Q: What is the target?

A: It is a protein from Desulfovibrionaceae that contains a HicB-like antitoxin domain, and the sequence may cover just one domain. The binder is an antibody Fv.

Q: Here are the sequences, each chain numbered sequentially.

Target: MKRPYPAILHTDDGTSYGVTIPDLPGCFTSGDTLDQALAAVQEAVEACLFDAGEAPQASPATDVLGMAEAEGGLLAFVEVDLSFLDQNLG

Starting design: VH: QVQLQESGPGLVKPSETLSLTCTVSGYSISSNYAWGWIRQPPGKGLEWIGSIFHKSFKSYNPSLKTRVTISVDTSKNQFSLKLSSVTAADTAVYYCARSEFGTDVAEKDYRLVIDIWGQGTMVTVSS VL: QSALTQPPSASGSPGQSVTISCTGTSSDVRLGKNVSWYQQHPGKAPKLMIYEVSKRPSGVPDRFSGSKSGNTASLTVSGLQAEDEADYYCSSPKNLFRPVFGGGTKLTVL

Modelled complex:
Amino acid sequence: MKRPYPAILHTDDGTSYGVTIPDLPGCFTSGDTLDQALAAVQEAVEACLFDAGEAPQASPATDVLGMAEAEGGLLAFVEVDLSFLDQNLG
Amino acid sequence: QVQLQESGPGLVKPSETLSLTCTVSGYSISSNYAWGWIRQPPGKGLEWIGSIFHKSFKSYNPSLKTRVTISVDTSKNQFSLKLSSVTAADTAVYYCARSEFGTDVAEKDYRLVIDIWGQGTMVTVSS
Amino acid sequence: QSALTQPPSASGSPGQSVTISCTGTSSDVRLGKNVSWYQQHPGKAPKLMIYEVSKRPSGVPDRFSGSKSGNTASLTVSGLQAEDEADYYCSSPKNLFRPVFGGGTKLTVL
């Protein structure tokens, strides 16, 4: 089961990049390039939802767009594979 | 438990570079936290300098940004501060710190909380 | 100059309650759900006392409480003890990556 989440792409000066997923509090990835930060998203989501019984629904993009604009970030969508939640037996 | 300890020279000459290291014990610096520096001039308040978030994302206080570099050495479980071109105004106690951080779309808000502080080290800028 | 305004001092007698305020200045910083408070004794590092407006870390006595109304957060110290004499700083993020501190309040126990 795959679900797209709105995400925010961050950089302070173009030498490092971060990705937040506001529907998944505490989920954050980083890298020296945007591709590196994005490649780490699935692992970060699995760590963030380790003890969760279910994943939050994705918010409308307009709710996240306002947060992205306030932070000077860029709105994006990341696809997350949620099938690991069926295997999370604790 | 998790401990942070600052180390470095306590006296720095004007125009030189202030260099400090924070050694993290009891926890991996590669974890999903922020690792940062805060300073406090004698008798004054707290001023955030900058932080590294997770492994490599950096954010700096805009008033210091042109002079600040923060870096991580994962093999030593350390992070460091360099502040170039120092003056007497940079005399302060320097703290390293760990912060939790996250977003909350439902509340349209951000969480950024310093949960662990180092003991602090005094750095004096003087001829 | 801080984007969060605190009174420079506060005082109370042992056993009384004291409230310290923290107000976001106008357009730059608004207080959200995530206000934290730090206690600092002279010569010591700050210590987290309150996070997320009103939550206490383990080991912090319940006589320390926090609240928020509008753009003002409050730290209340009830049942004042001599050891509560310290500086207190509020903090709130300006954005996810930038903490902002108040100017600090010196609490004196009379």

Where is the site?

A: It spans strands carrying His10, Thr20, Phe28 and Ser30, loops including Asp12, Ser16, Pro22 and Gly26, and helical residues such as Met67 and Glu71. Binder residues are marked VH or VL, and all others belong to the target. Every structure and binding effect here is computed, not measured. Each trial is compared with the baseline, the best design so far.

Q: The first trial puts proline in place of VH Phe53 and leucine in place of VH Lys58. What happens?

A: The pair is predicted to diminish binding. VH Phe53 rests against Phe28, which proline hardly reaches. The backbone hydrogen bond from VH position 58 to Ser16 also goes, as do bonds to Gly26 and Gly31. Proline may distort CDR-H2 as well as removing a ring. The starting design remains the baseline.

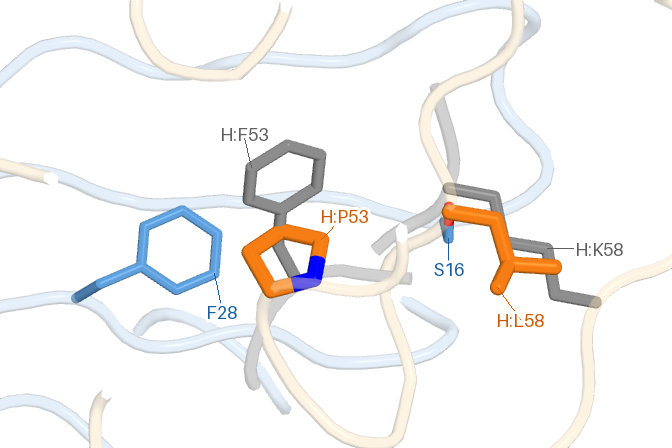
Proline at VH 53 and leucine at VH 58 are shown with Ser16 and Phe28, with old side chains gray, new ones orange and target residues blue. The close-ups each come from a single predicted structure, whose polar contacts are dashed; a bond that most other predictions lack is treated as absent in the text.

Q: What about threonine in place of VH Asp109 and tyrosine in place of VL Lys33?

A: Predicted binding is about the same, so neither is kept. VH position 109 only grazes Met67 with either side chain, and VL position 33 has no lasting target contact. VH Tyr110 loses its hydrogen bond to Glu71 at little apparent cost.

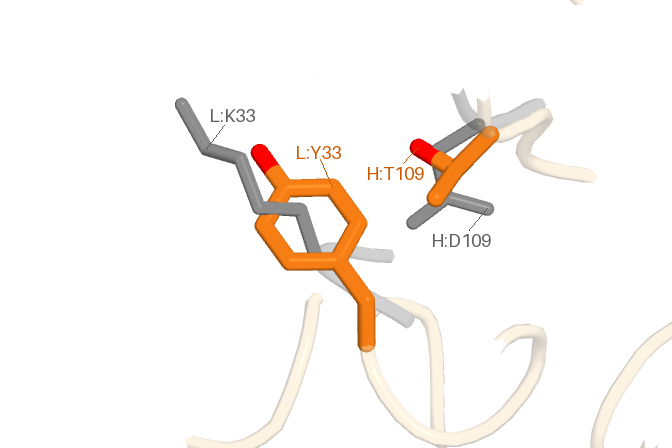
Threonine at VH 109 and tyrosine at VL 33 are shown, with no target residue near enough to draw.

Q: And histidine in place of VH Lys58, with arginine in place of VH Tyr110?

A: The predictions show no real change, and the baseline stays. Histidine keeps the backbone bond to Ser16 and adds hydrogen bonds to Asp13, Thr15 and Ser16. Arginine forms a salt bridge with Glu71 but gives up tyrosine's packing on Met67 and Glu71. Gains and losses may cancel.

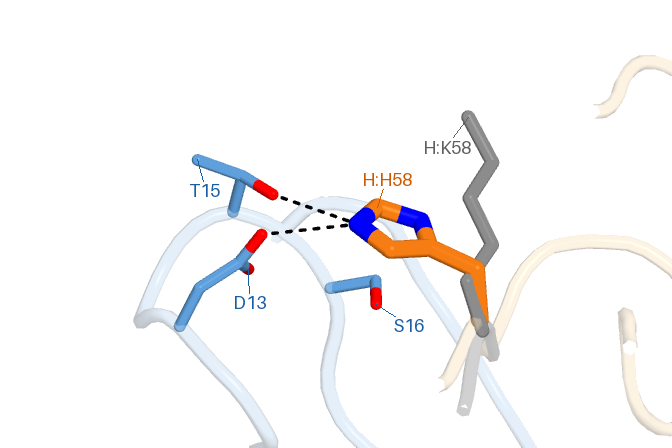
Histidine at VH 58 is shown with Asp13, Thr15 and Ser16.

Q: Next comes arginine in place of VH Asn32 and tyrosine in place of VH Phe57.

A: Binding is expected to hold level, and neither edit carries forward. Arginine loses asparagine's hydrogen bond to the Gly26 backbone. Tyrosine preserves phenylalanine's broad packing against His10, Thr11, Ser16, Tyr17, Gly18 and Phe28, so this patch seems to have room for a hydroxyl.

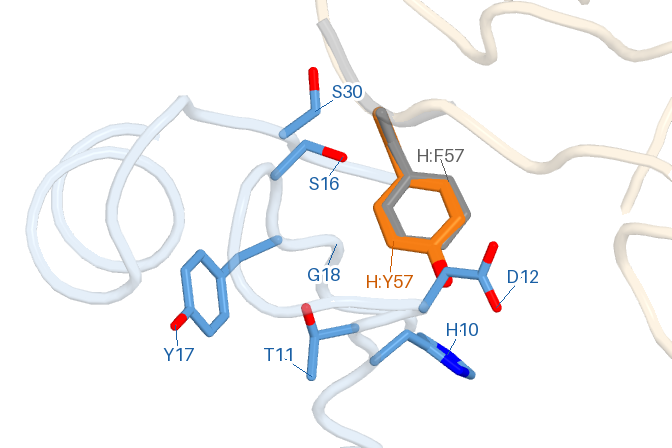
Tyrosine at VH 57 is shown with target residues including His10, Ser16, Tyr17 and Gly18.

Q: How does serine in place of VH Thr103 fare, with isoleucine in place of VL Leu96?

A: Together they are predicted to boost binding, and this becomes the baseline. In CDR-H3, threonine lies against Thr20 and Pro22, whereas serine hydrogen-bonds to Glu71, and neighboring VH Asp104 now meets Pro25. Isoleucine, in CDR-L3, loses leucine's backbone bond to Glu71, and VH Tyr110 lets go of Met67. Shedding a methyl group may let serine turn toward the carboxylate, though the trial cannot separate the two edits.

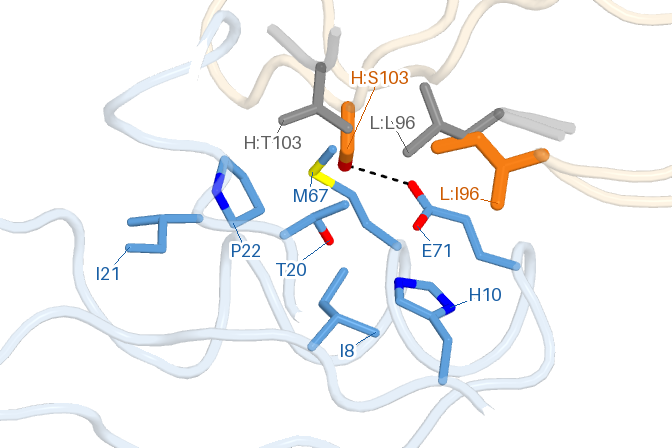
Serine at VH 103 and isoleucine at VL 96 are shown with target residues including Thr20, Pro22 and Glu71.

Q: What follows from histidine in place of VH Tyr110 and valine in place of VL Ile96?

A: This combination is predicted to diminish binding and is dropped. Histidine retains tyrosine's packing on Glu71 and adds a hydrogen bond. Valine, like isoleucine, brushes His10 and Glu71, but no longer reaches Thr20. Smaller side chains may fill the space less well, although the contacts offer little explanation.

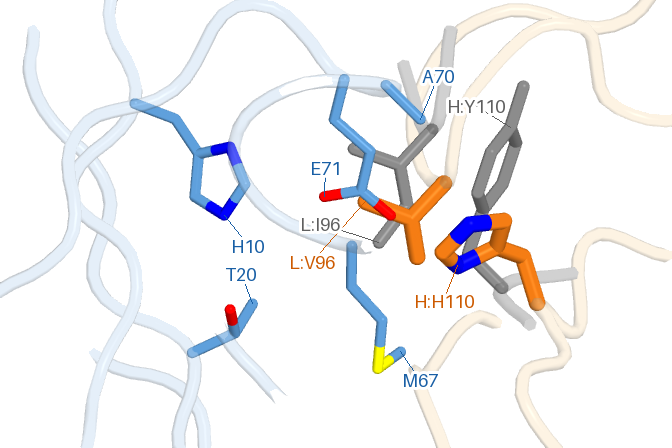
Histidine at VH 110 and valine at VL 96 are shown with target residues including His10, Thr20 and Glu71.

Q: Now take glycine in place of VH His54 and arginine in place of VH Ala106.

A: These edits are predicted to boost binding, and both join the baseline. The contacts do not show why. Glycine gives up most of histidine's contact with Phe28, VH position 106 has no stable contact before or after, and the only addition is VH Tyr110 against Ala70. Glycine might relax CDR-H2, or arginine might suit this acidic target from a distance.

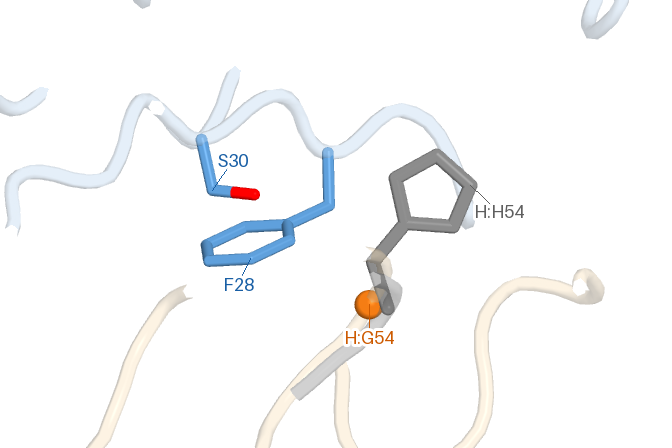
Glycine at VH 54 is shown with Phe28 and Ser30.

Q: What of tryptophan in place of VH Lys108 and tyrosine in place of VL Phe97?

A: They are predicted to diminish binding, so both are left behind. Tryptophan trades a glancing contact with Met67 for one with Asp63, and VH Tyr110 leaves Ala70. The new tyrosine sits against His10 and Phe28 just as phenylalanine does. Its hydroxyl may be awkward to bury, or the lost positive charge may matter.

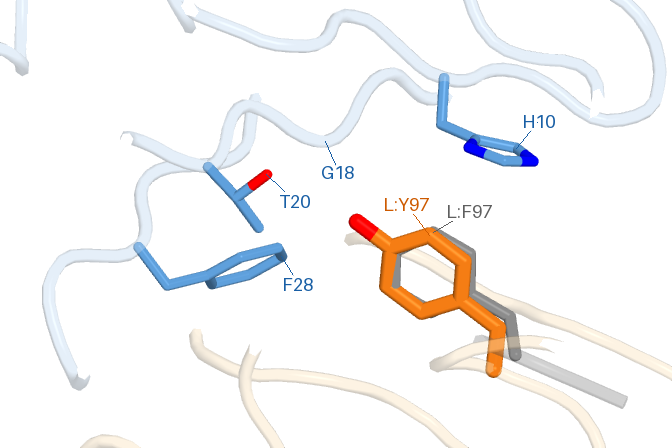
Tyrosine at VL 97 is shown with His10, Gly18, Thr20 and Phe28.

Q: And tryptophan in place of VH Asn32, with threonine in place of VL Phe97?

A: The pair is predicted to diminish binding sharply and is discarded. No reliable bound arrangement emerges, so the new contacts are unknown. The edits remove the side chain that bonds to Gly26 and the ring that covers His10 and Phe28. Threonine is probably too small to replace that ring, and tryptophan may crowd its surroundings.

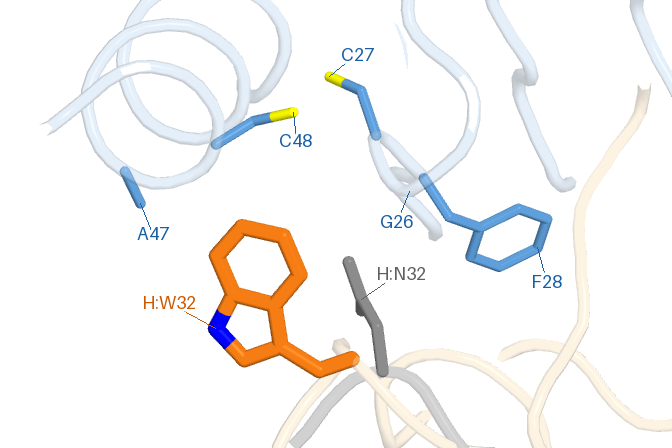
Tryptophan at VH 32 is shown with Gly26, Cys27, Phe28, Ala47 and Cys48.

Q: Consider tyrosine in place of VH Phe53 and lysine in place of VH Ser103.

A: Here the edits are predicted to diminish binding greatly, and the baseline stands. Tyrosine keeps the ring contact with Phe28. Lysine abandons serine's contacts with Pro22 and Glu71 and only skims Pro25 and Gly26, while VL Ile96 loses its packing on Glu71. The long side chain may not fit where serine does.

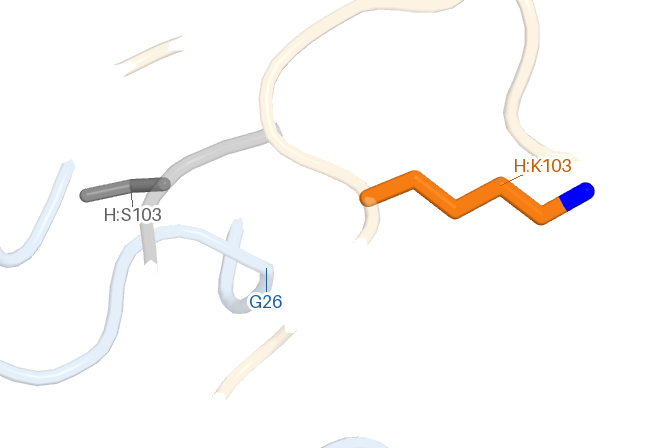
Lysine at VH 103 is shown with Gly26, with the old binder laid onto the new pose.

Q: What happens with leucine in place of VH Phe57 and histidine in place of VH Tyr60?

A: They are predicted to diminish binding severely and are not kept. The complex is too uncertain to read contacts from. In the baseline, VH Tyr60 scarcely meets Asp12, while VH Phe57 spreads from His10 to Phe28. The missing ring is the likelier cause, since branched leucine cannot present a flat face over Gly18.

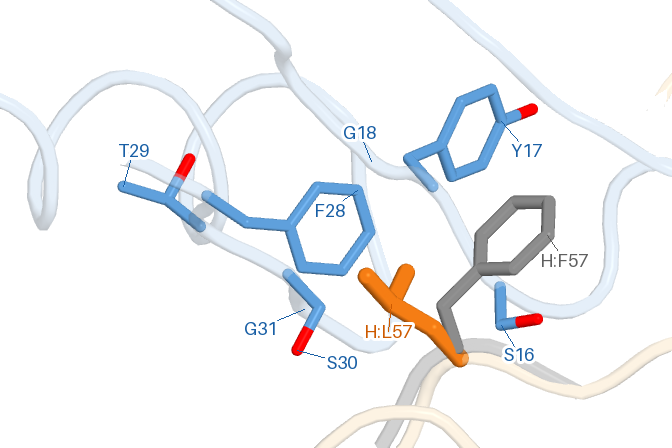
Leucine at VH 57 is shown with target residues including Tyr17, Gly18 and Phe28, with the variant laid onto the earlier design's pose.

Q: How about tryptophan in place of VH Phe57 and asparagine in place of VH Tyr110?

A: This trial is predicted to diminish binding by a wide margin, leaving the baseline unchanged. Tryptophan keeps much of phenylalanine's patch but exchanges Thr11 and Ser16 for Ser30. Asparagine hydrogen-bonds to Glu71 without tyrosine's packing on Ala70 and Glu71, and VH Ser103 loses its own bond to that glutamate. An oversized ring at one position and a missing ring at the other could both contribute.

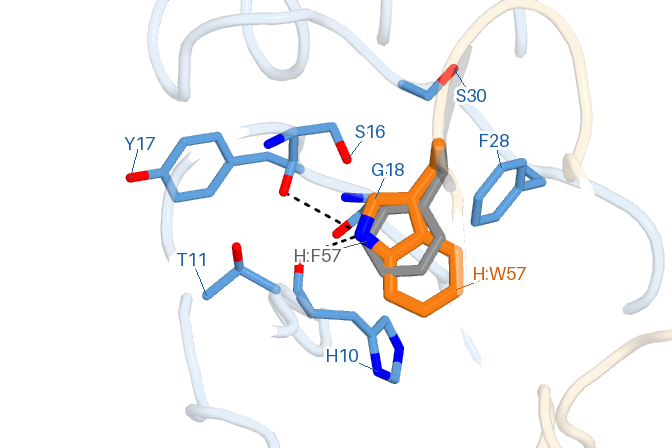
Tryptophan at VH 57 is shown with target residues including His10, Gly18, Phe28 and Ser30.

Q: Then there is tryptophan in place of VH Lys108 with lysine in place of VL Ile96.

A: These are predicted to diminish binding heavily, and neither stays. Tryptophan loses even the faint contact with Met67. Where isoleucine simply leans on Glu71, lysine adds a salt bridge to it and a hydrogen bond to His10. However, VH Ser103 and VL Asn95 lose their contacts with Glu71, so the newcomer may displace existing partners.

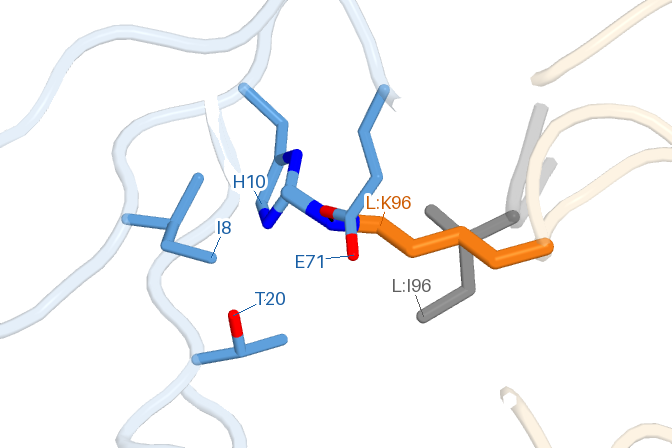
Lysine at VL 96 is shown with Ile8, His10, Thr20 and Glu71.

Q: What do glutamine in place of VH Phe101 and aspartate in place of VH Ser103 do?

A: They are predicted to diminish binding substantially and are set aside. Glutamine largely loses phenylalanine's packing on Phe28. Aspartate hydrogen-bonds to Thr20 and lies against Pro22 and Met67, but puts a negative charge beside Glu71, where serine offers a hydrogen bond. Repulsion and lost aromatic contact are both plausible costs.

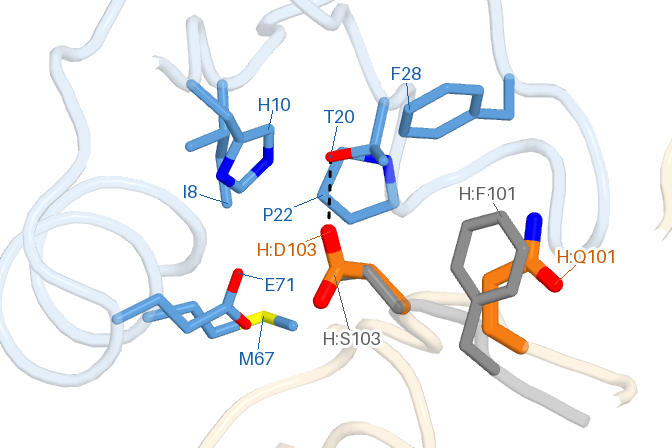
Glutamine at VH 101 and aspartate at VH 103 are shown with target residues including Thr20, Phe28 and Glu71.

Q: And threonine in place of VH Phe57, with lysine in place of VH Ser59?

A: That pairing is predicted to diminish binding steeply, so the baseline holds. The binder's placement is uncertain, and nothing shows whether lysine reaches Asp12, which serine only grazes. Small, polar threonine probably leaves much of phenylalanine's patch uncovered.

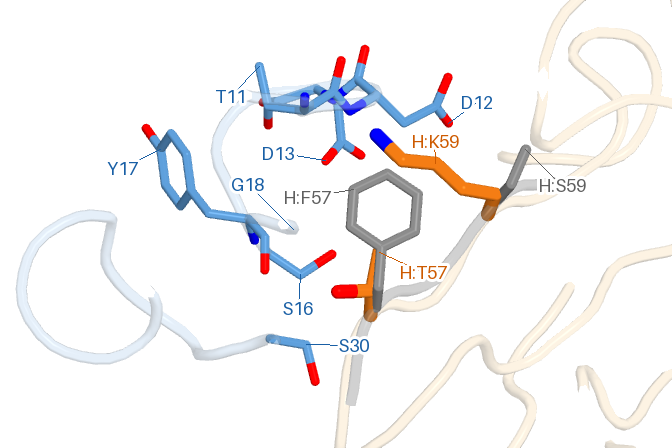
Threonine at VH 57 and lysine at VH 59 are shown with target residues including Asp12, Ser16 and Gly18, with the variant laid onto the earlier design's pose.

Q: What about serine in place of VH Asn32 and arginine in place of VH Ser103?

A: The two are predicted to diminish binding markedly and are not adopted. The shorter VH Ser32 loses the bond to Gly26. Arginine forms a salt bridge with Glu71, bonds to Thr20 and packs on Pro22 and Met67. Yet VH Asp104 leaves Pro25, and VH Val105 loses its backbone bond to Pro22, suggesting that the extra bulk unseats CDR-H3.

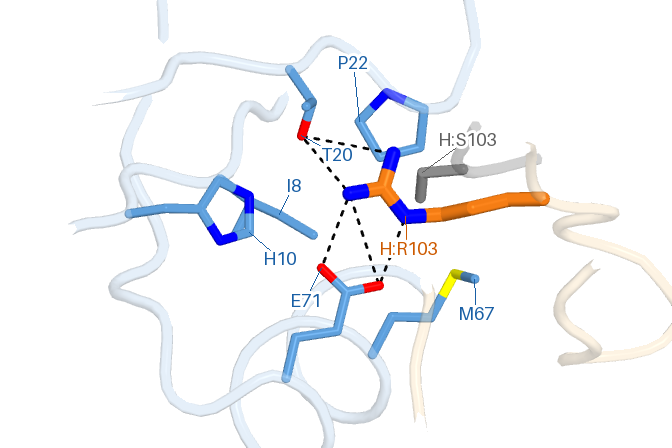
Arginine at VH 103 is shown with target residues including Thr20, Pro22, Met67 and Glu71.

Q: Which design is best overall?

A: It is the one with glycine in place of VH His54, serine in place of VH Thr103, arginine in place of VH Ala106 and isoleucine in place of VL Leu96. Together these are predicted to boost binding greatly over the start, with a confidently modelled interface.

Final design: VH: QVQLQESGPGLVKPSETLSLTCTVSGYSISSNYAWGWIRQPPGKGLEWIGSIFGKSFKSYNPSLKTRVTISVDTSKNQFSLKLSSVTAADTAVYYCARSEFGSDVREKDYRLVIDIWGQGTMVTVSS VL: QSALTQPPSASGSPGQSVTISCTGTSSDVRLGKNVSWYQQHPGKAPKLMIYEVSKRPSGVPDRFSGSKSGNTASLTVSGLQAEDEADYYCSSPKNIFRPVFGGGTKLTVL

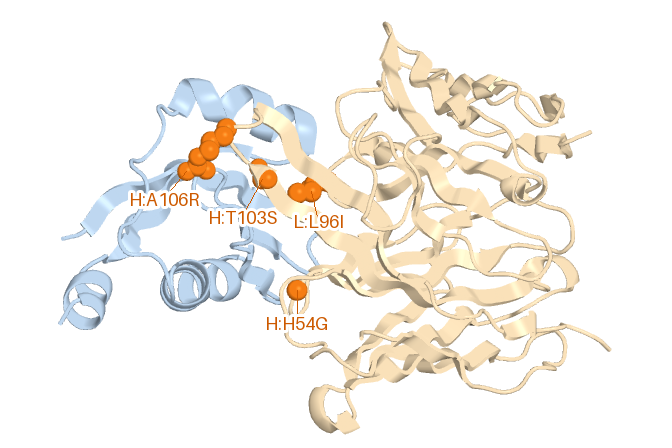
The whole final complex is shown with the target pale blue, the binder pale orange and the side chains that differ from the start as orange spheres.

Q: So what does this target want from a binder?

A: The predictions favor aromatic cover for its strands: phenylalanine, or perhaps tyrosine, at VH 57, and phenylalanines at VH 53, VH 101 and VL 97 around Phe28. Hydrogen bonds from VH Ser56 to Ser30 and Gly31, and from the VH Lys58 backbone to Ser16, border that patch. Near Pro22 and Glu71, they favor a small hydroxyl side chain at VH 103, with VH Val105, VH Tyr110 and VL Ile96 packing nearby. Glycine at VH 54 and arginine at VH 106 are favored as a pair.

Because every trial pairs two edits, single-position preferences remain inferences. Still, the predictions argue against losing those rings, enlarging VH 57 to tryptophan, or putting long or charged side chains at VH 103 or VL 96, even when they form a salt bridge with Glu71.